The target is an EH domain of PAN1, an actin cytoskeleton-regulatory complex protein from Yarrowia lipolytica. The site is a mostly helical surface where aliphatic and aromatic side chains lie alongside polar residues and short loops.

Target sequence: EKQIYDGIFMAWDKKRAGAIDGDTAIKIFTQSGLNRADLEAIWTLSDPSNKGRLDRDEFAVAMHLIYRHLNGYPIPSRLPPELVPPSSKN

The starting design is a helical minibinder of 88 residues: MSDEEKAIRALERLASNPRERASAVIYFMLLLGALSERTRRRMVEIIKRVIRAASPAEKRRFRELLARAQRAEPSPEVEELLRELEAS

The predicted pose of the binder on its target:
Amino acid sequence: EKQIYDGIFMAWDKKRAGAIDGDTAIKIFTQSGLNRADLEAIWTLSDPSNKGRLDRDEFAVAMHLIYRHLNGYPIPSRLPPELVPPSSKN
Amino acid sequence: MSDEEKAIRALERLASNPRERASAVIYFMLLLGALSERTRRRMVEIIKRVIRAASPAEKRRFRELLARAQRAEPSPEVEELLRELEAS
């Protein structure tokens, strides 16, 4: 599952910046059919420091939340502990 | 192996598993804008096979997913798949 999300990350991070910027993320999220409110909610959970980009682990969180939402699950108000990326635990 | 080749193989794995058909469609949707035209074409053909193998309930779900995506960001690939759903 993480393997699938990492594959999506690598396909989008063509310049190997190690992160997906906000403009690219909006494109990805919009292509999945998310409306503005869902996009913003998922972004807020995935980029809690609001640095304007998602590293590989944060991107995987975003992909997981999109995937669950498209399968009928609500977007949570806060990230479950098991989904918090290592880079965000400070 | 290239990132696009890895993506094709991952899609084929999802597409071959009856429990993962919706996952295959979602994976394609999330990758579409990152792919070369050749790879997009190849993935469209894989998803057409997924559609043709799908149950009526699965087809209704795929139509919902793809129609939402098409309304948000129109693409010829998604339009083609929506036509495949209508024909099947």

All structures and outcomes described here are computed predictions that have not been verified by measurement.

At the start, binder helix 2 lays Ile26, Tyr27, Leu30, Leu31 and Ala34 across a surface formed by target Ile4, Ile8, Ala11, Trp12, Met63, Tyr67 and Leu70. Binder helix 4 contributes Arg61, Leu65 and Arg68, while Asp3 in helix 1 forms a salt bridge with target Arg16. Each mutant is built on and compared with the reference, meaning the best design so far.

If Y27Q is made, the binder is predicted to bind worse. In helix 2, Tyr27 rests against target Ile4 and Ile8. Glutamine still reaches both and adds a backbone hydrogen bond to target Tyr67, but a polar amide probably covers the isoleucines less well than an aromatic ring. Tyrosine stays.

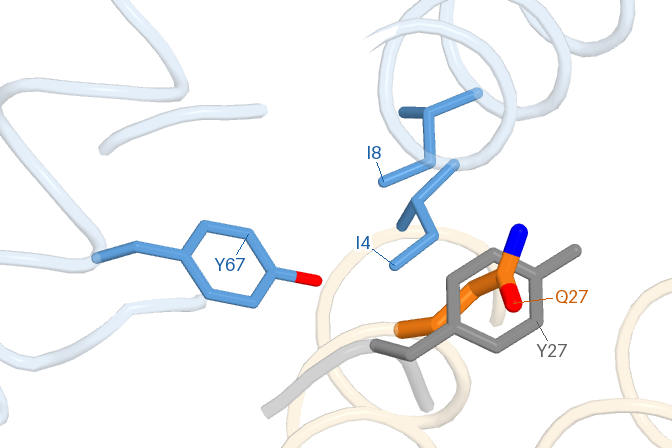
Y27Q with target Ile4, Ile8 and Tyr67, showing the old side chain in gray, the new in orange and target residues in blue. These views use one predicted model apiece and draw its polar contacts as dashes; the text counts only contacts that most of the models share.

Modeling suggests that Y27Q together with M29Q costs the binder affinity. Gln27 now meets only target Ile4. Nearby in helix 2, Gln29 preserves methionine's backbone hydrogen bond to target Gln31 but gives up its packing against Ser32. Thinner packing may explain the loss, and neither mutation is kept.

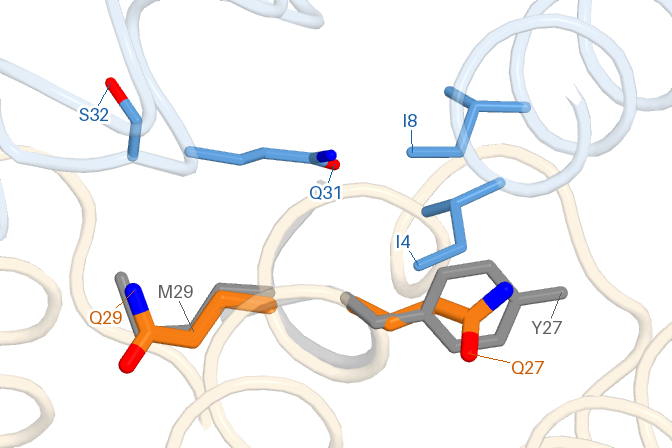
Y27Q and M29Q with target Ile4, Ile8, Gln31 and Ser32.

Given I26L, predicted binding drops. Ile26 in helix 2 sits against target Tyr67 and Leu70; leucine touches both and reaches Ser32 too. The added contact does not explain the decline, though side-chain shape may matter here beyond hydrophobicity. The reference is unchanged.

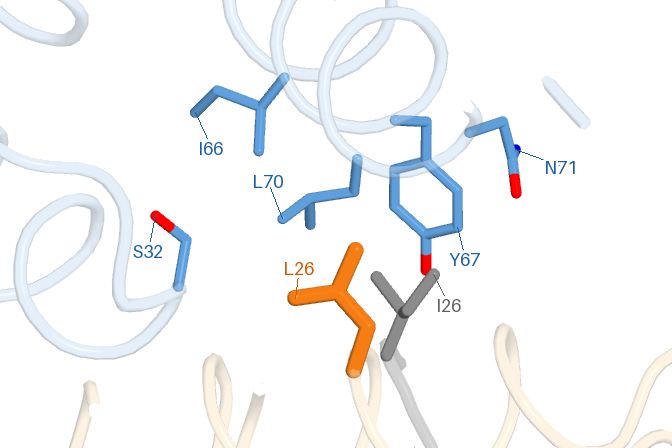
I26L with target Ser32, Ile66, Tyr67, Leu70 and Asn71.

The A10Q mutant is a predicted improvement on the reference. Ala10 in helix 1 only grazes target Ile4, whereas glutamine is long enough to lie against it. Its methylene groups plausibly supply the packing while the amide can stay near water. A10Q is carried forward.

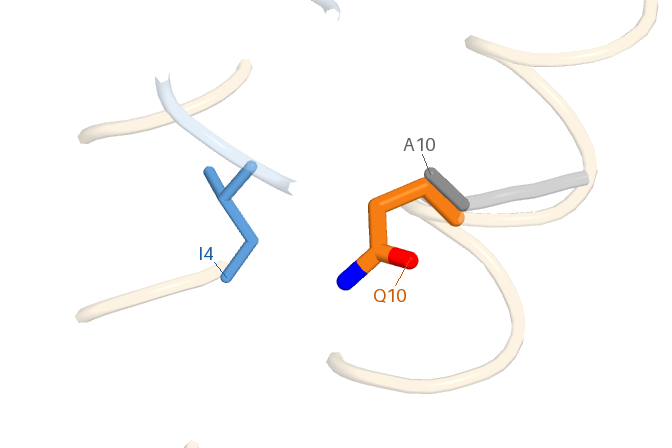
A10Q beside target Ile4.

If I26A is introduced, the binder is expected to bind far worse. Alanine retains target Tyr67 but no longer reaches Leu70, and the backbone hydrogen bonds from binder Met29 and Gly33 to target Gln31 disappear. Isoleucine, which stays, may therefore help seat the neighboring stretch of helix 2.

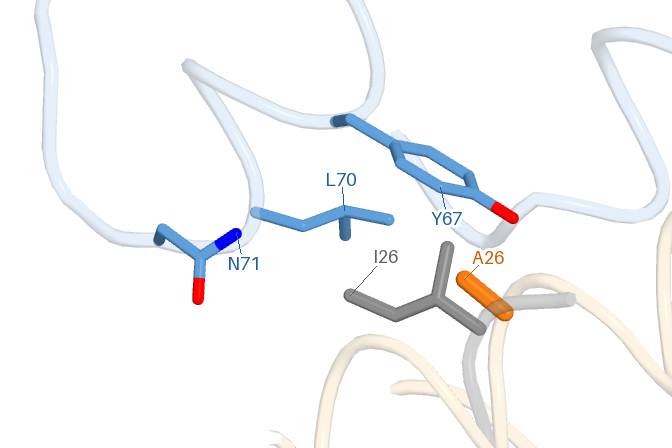
I26A with target Tyr67, Leu70 and Asn71.

Modeling indicates that with Y27F and M29Y the binder loses a great deal of affinity. Phe27 still covers target Ile4 and Ile8 but lacks the backbone hydrogen bond to Tyr67 seen in the current reference. Tyr29 leans on target Gln31 and Ser32, while binder positions 29 and 33 lose their backbone bonds to Gln31. Either mutation could be responsible, and both are discarded.

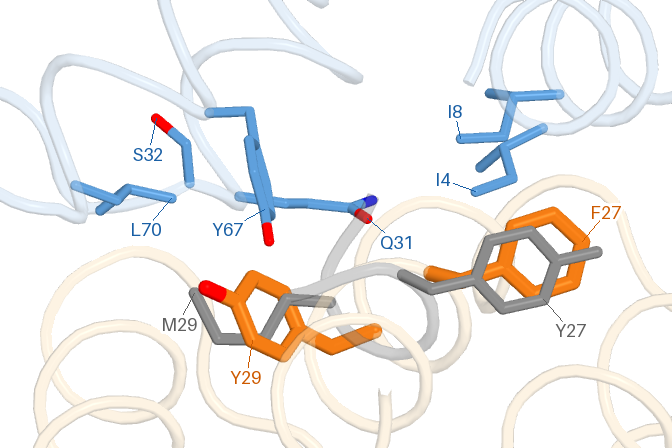
Y27F and M29Y with target Ile4, Ile8, Gln31, Ser32 and Tyr67.

With Q10L and S23G, computed binding falls. Leucine contacts target Ile4 as glutamine does, and binder position 23 only skims target Tyr67 either way. Binder Arg13 gains a hydrogen bond to target Gln3, but binder Leu30 parts from target Met63. Glycine may loosen helix 2, although its effect is not isolated. The reference stands.

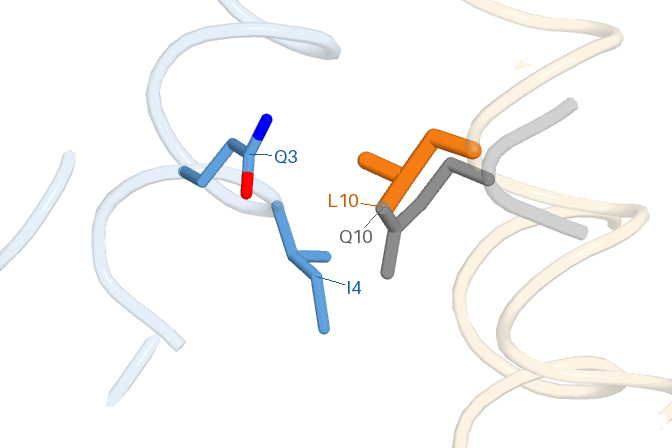
Q10L with target Gln3 and Ile4.

R68H comes out as a large predicted regression from the reference. In helix 4, histidine reproduces arginine's packing and hydrogen bond at the backbone of target Gly33, so the local contacts offer little explanation. Elsewhere, binder Met29 and Gly33 lose their backbone bonds to target Gln31, suggesting that the shorter side chain shifts how the binder sits. Arginine remains.

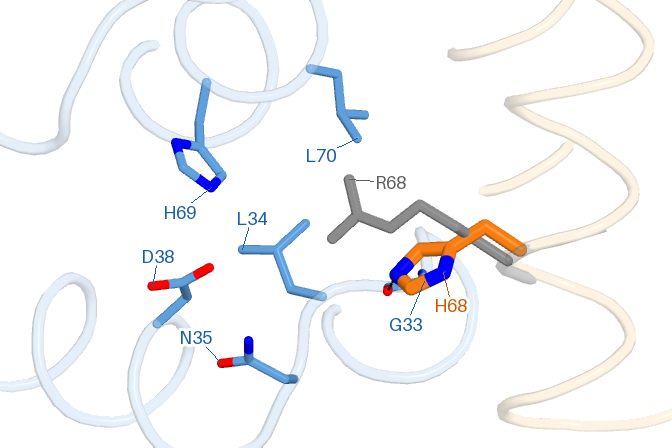
R68H with target Gly33, Leu34, Asp38 and His69.

If E73A is made, the binder is predicted to bind better. Glu73, in a binder loop, hardly meets target Gln31, while alanine settles against both Thr30 and Gln31. Binder Arg68 also gains a salt bridge to target Asp38 and a hydrogen bond to His69. A small, uncharged residue probably lets the loop approach more closely. E73A joins A10Q in the reference.

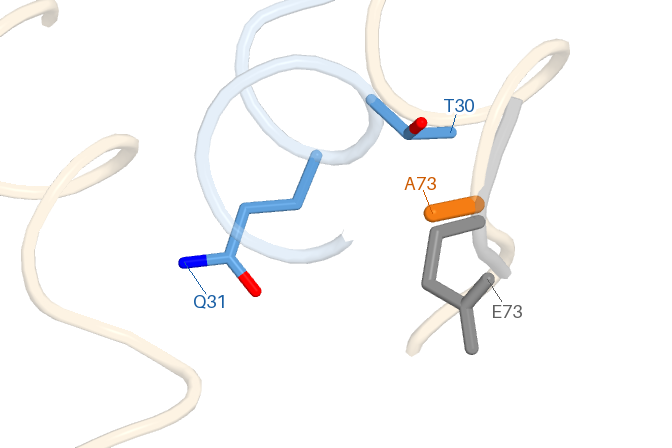
E73A with target Thr30 and Gln31.

Modeling suggests that M29H with A34E sharply reduces affinity. In the reference, Met29 contacts target Gln31 and Ser32, and Ala34 in helix 2 nestles against target Ala11 and Trp12, with a backbone hydrogen bond to Lys14. The mutant cannot be placed reliably on the target, so its contacts are unknown. A charged glutamate may fit poorly in alanine's small nonpolar niche, but histidine could also contribute. Neither is retained.

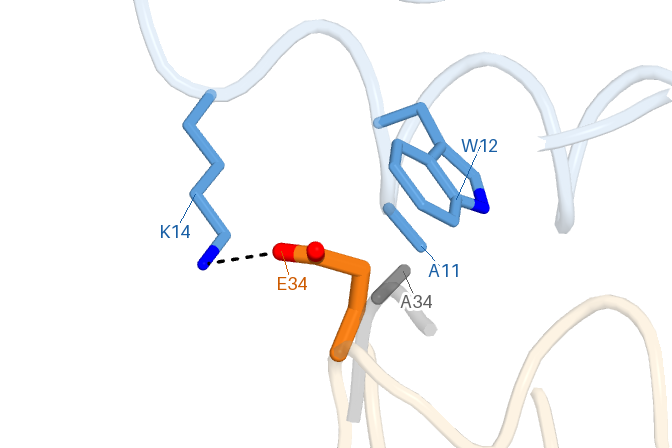
A34E with target Ala11, Trp12 and Lys14.

Given R61K and A69M, both in helix 4, predicted binding declines. Lysine keeps arginine's hydrogen bond to the backbone of target Leu70 and adds one to Asn71, while methionine firms up alanine's faint contact with target Gln31. However, binder Arg68 loses target Asp38 and His69, and binder Ala72 leaves target Gly33. These losses may outweigh the local gains, and the pair is set aside.

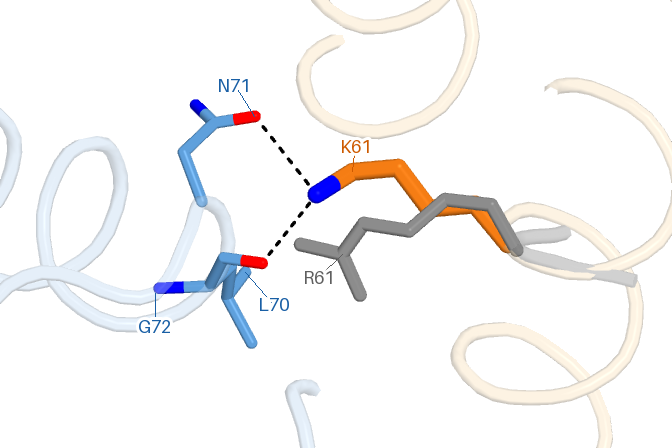
R61K with target Leu70, Asn71 and Gly72.

The mutant combining I26V and R68G is a large computed step down from the reference. Valine still meets target Tyr67 and Leu70. Glycine, having no side chain, forfeits arginine's polar bonds to target Gly33, Asp38 and His69, and binder Ala72 and Ala73 lose their packing too. Although the visible damage centers on position 68, valine may share the blame. Both are dropped.

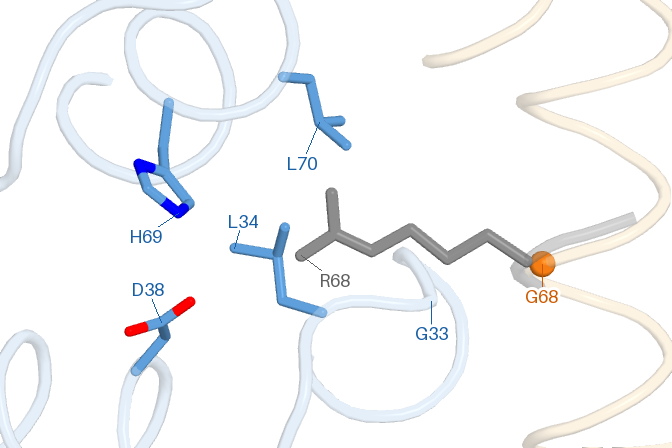
R68G with target Gly33, Asp38, His69 and Leu70.

If V78R is introduced, the binder is expected to bind worse. Val78 in helix 5 has no lasting contact with the target, and arginine merely brushes target Gln31. Binder Leu30 trades target Met63 for Gln31 and Ser32, and binder Arg68 loses target Asp38 and His69, so the harm appears indirect. Valine stays.

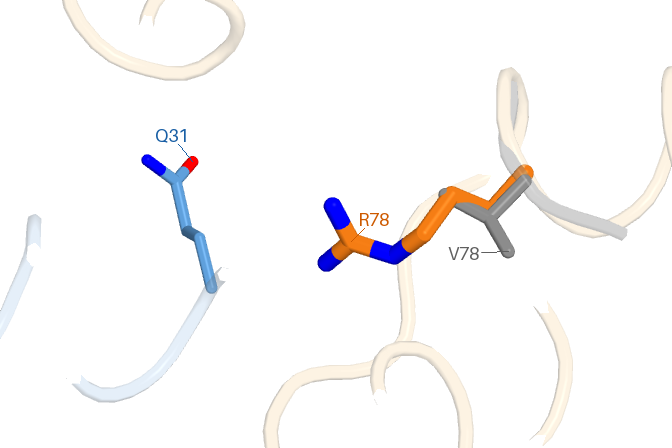
V78R near target Gln31.

Modeling suggests that with M29N and R61H the binder gains affinity. Asn29 holds the backbone hydrogen bond to target Gln31 but releases Ser32, which binder Leu30 now contacts. His61 hydrogen-bonds to target Asn71, replacing arginine's bond to the Leu70 backbone. Compact polar residues may suit these polar partners, though neither mutation can be credited alone. Both enter the reference.

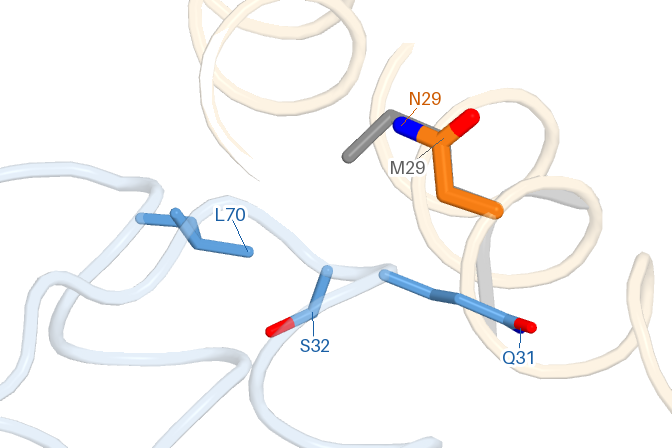
M29N with target Gln31, Ser32 and Leu70.

With I26V alone, predicted binding drops steeply. Valine keeps contact with target Tyr67 and Leu70, yet binder Leu30 loses target Tyr67 and binder Ala72 loses target Gly33. Valine branches like isoleucine but is one carbon smaller, so the missing bulk seems to matter to the surrounding fit. Isoleucine is retained.

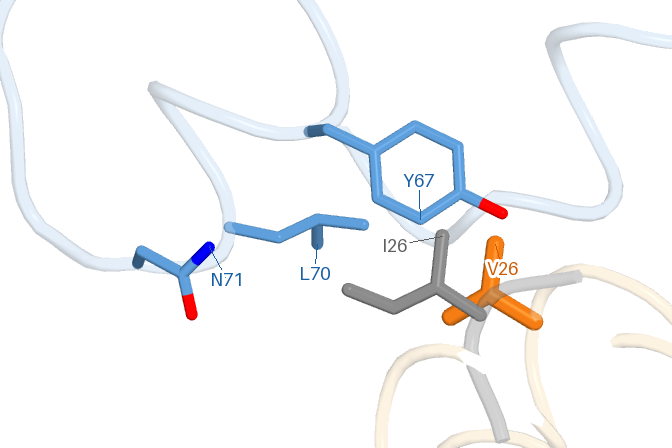
I26V with target Tyr67, Leu70 and Asn71.

I26W is a large predicted regression from the reference. Tryptophan extends beyond target Tyr67 and Leu70 to Tyr5, Met63 and Ile66. Meanwhile, binder Leu30, Leu65 and Ala72 lose target Tyr67, Leu70 and Gly33, respectively. The bulky ring probably makes its contacts at its neighbors' expense, and it is not kept.

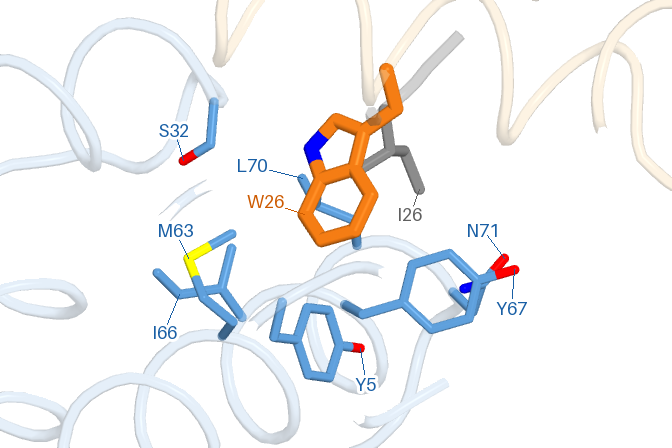
I26W with target Tyr5, Met63, Ile66, Tyr67 and Leu70.

If A69Y is made, the binder is predicted to bind far worse. Ala69 in helix 4 lies just within reach of target Gln31, Ser32 and Gly33. Tyrosine presses against Ser32, while binder Leu30 loses target Ser32 and Tyr67, and binder Arg68 loses its hydrogen bond to target Gly33. There is likely too little room for a ring, and alanine stays.

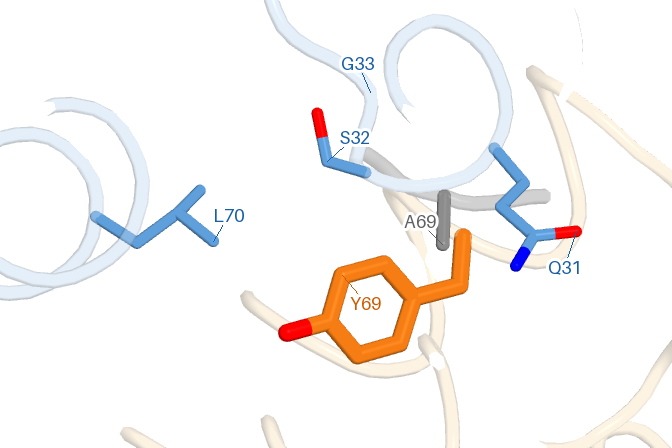
A69Y with target Gln31, Ser32, Gly33 and Leu70.

The best design overall carries A10Q, M29N, R61H and E73A. It is predicted to bind far better than the starting design, and its interface is modeled with confidence.

Final sequence: MSDEEKAIRQLERLASNPRERASAVIYFNLLLGALSERTRRRMVEIIKRVIRAASPAEKRHFRELLARAQRAAPSPEVEELLRELEAS

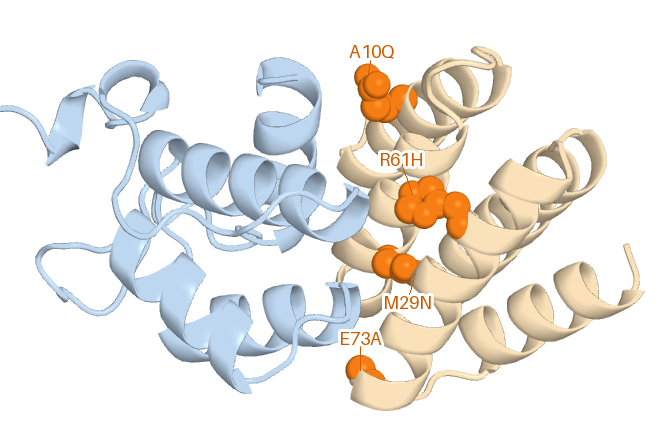
The whole final complex, with the target in pale blue, the binder in pale orange and the side chains changed by A10Q, M29N, R61H and E73A as orange spheres.

The predictions favor a binder whose helix 2 fits the target's hydrophobic surface closely. Binder position 26 calls for isoleucine against target Tyr67 and Leu70, since smaller, larger and differently branched replacements all fare worse. Tyrosine is preferred to glutamine at position 27, over target Ile4 and Ile8. Binder Leu30, Leu31, Ala34 and Leu65 complete the nonpolar contact, though none is varied alone.

Around this core, the models favor binder Gln10 reaching target Ile4, Arg68 bonding to the backbone of target Gly33, and a small Ala73 against target Thr30 and Gln31. Binder Asn29 and His61 are favored as a pair, facing target Gln31 and Asn71. The changes to avoid are shortening Arg68, putting a bulky ring at position 69 and placing arginine at position 78. More broadly, the predictions disfavor side chains that add contacts of their own while disturbing the fit of their neighbors.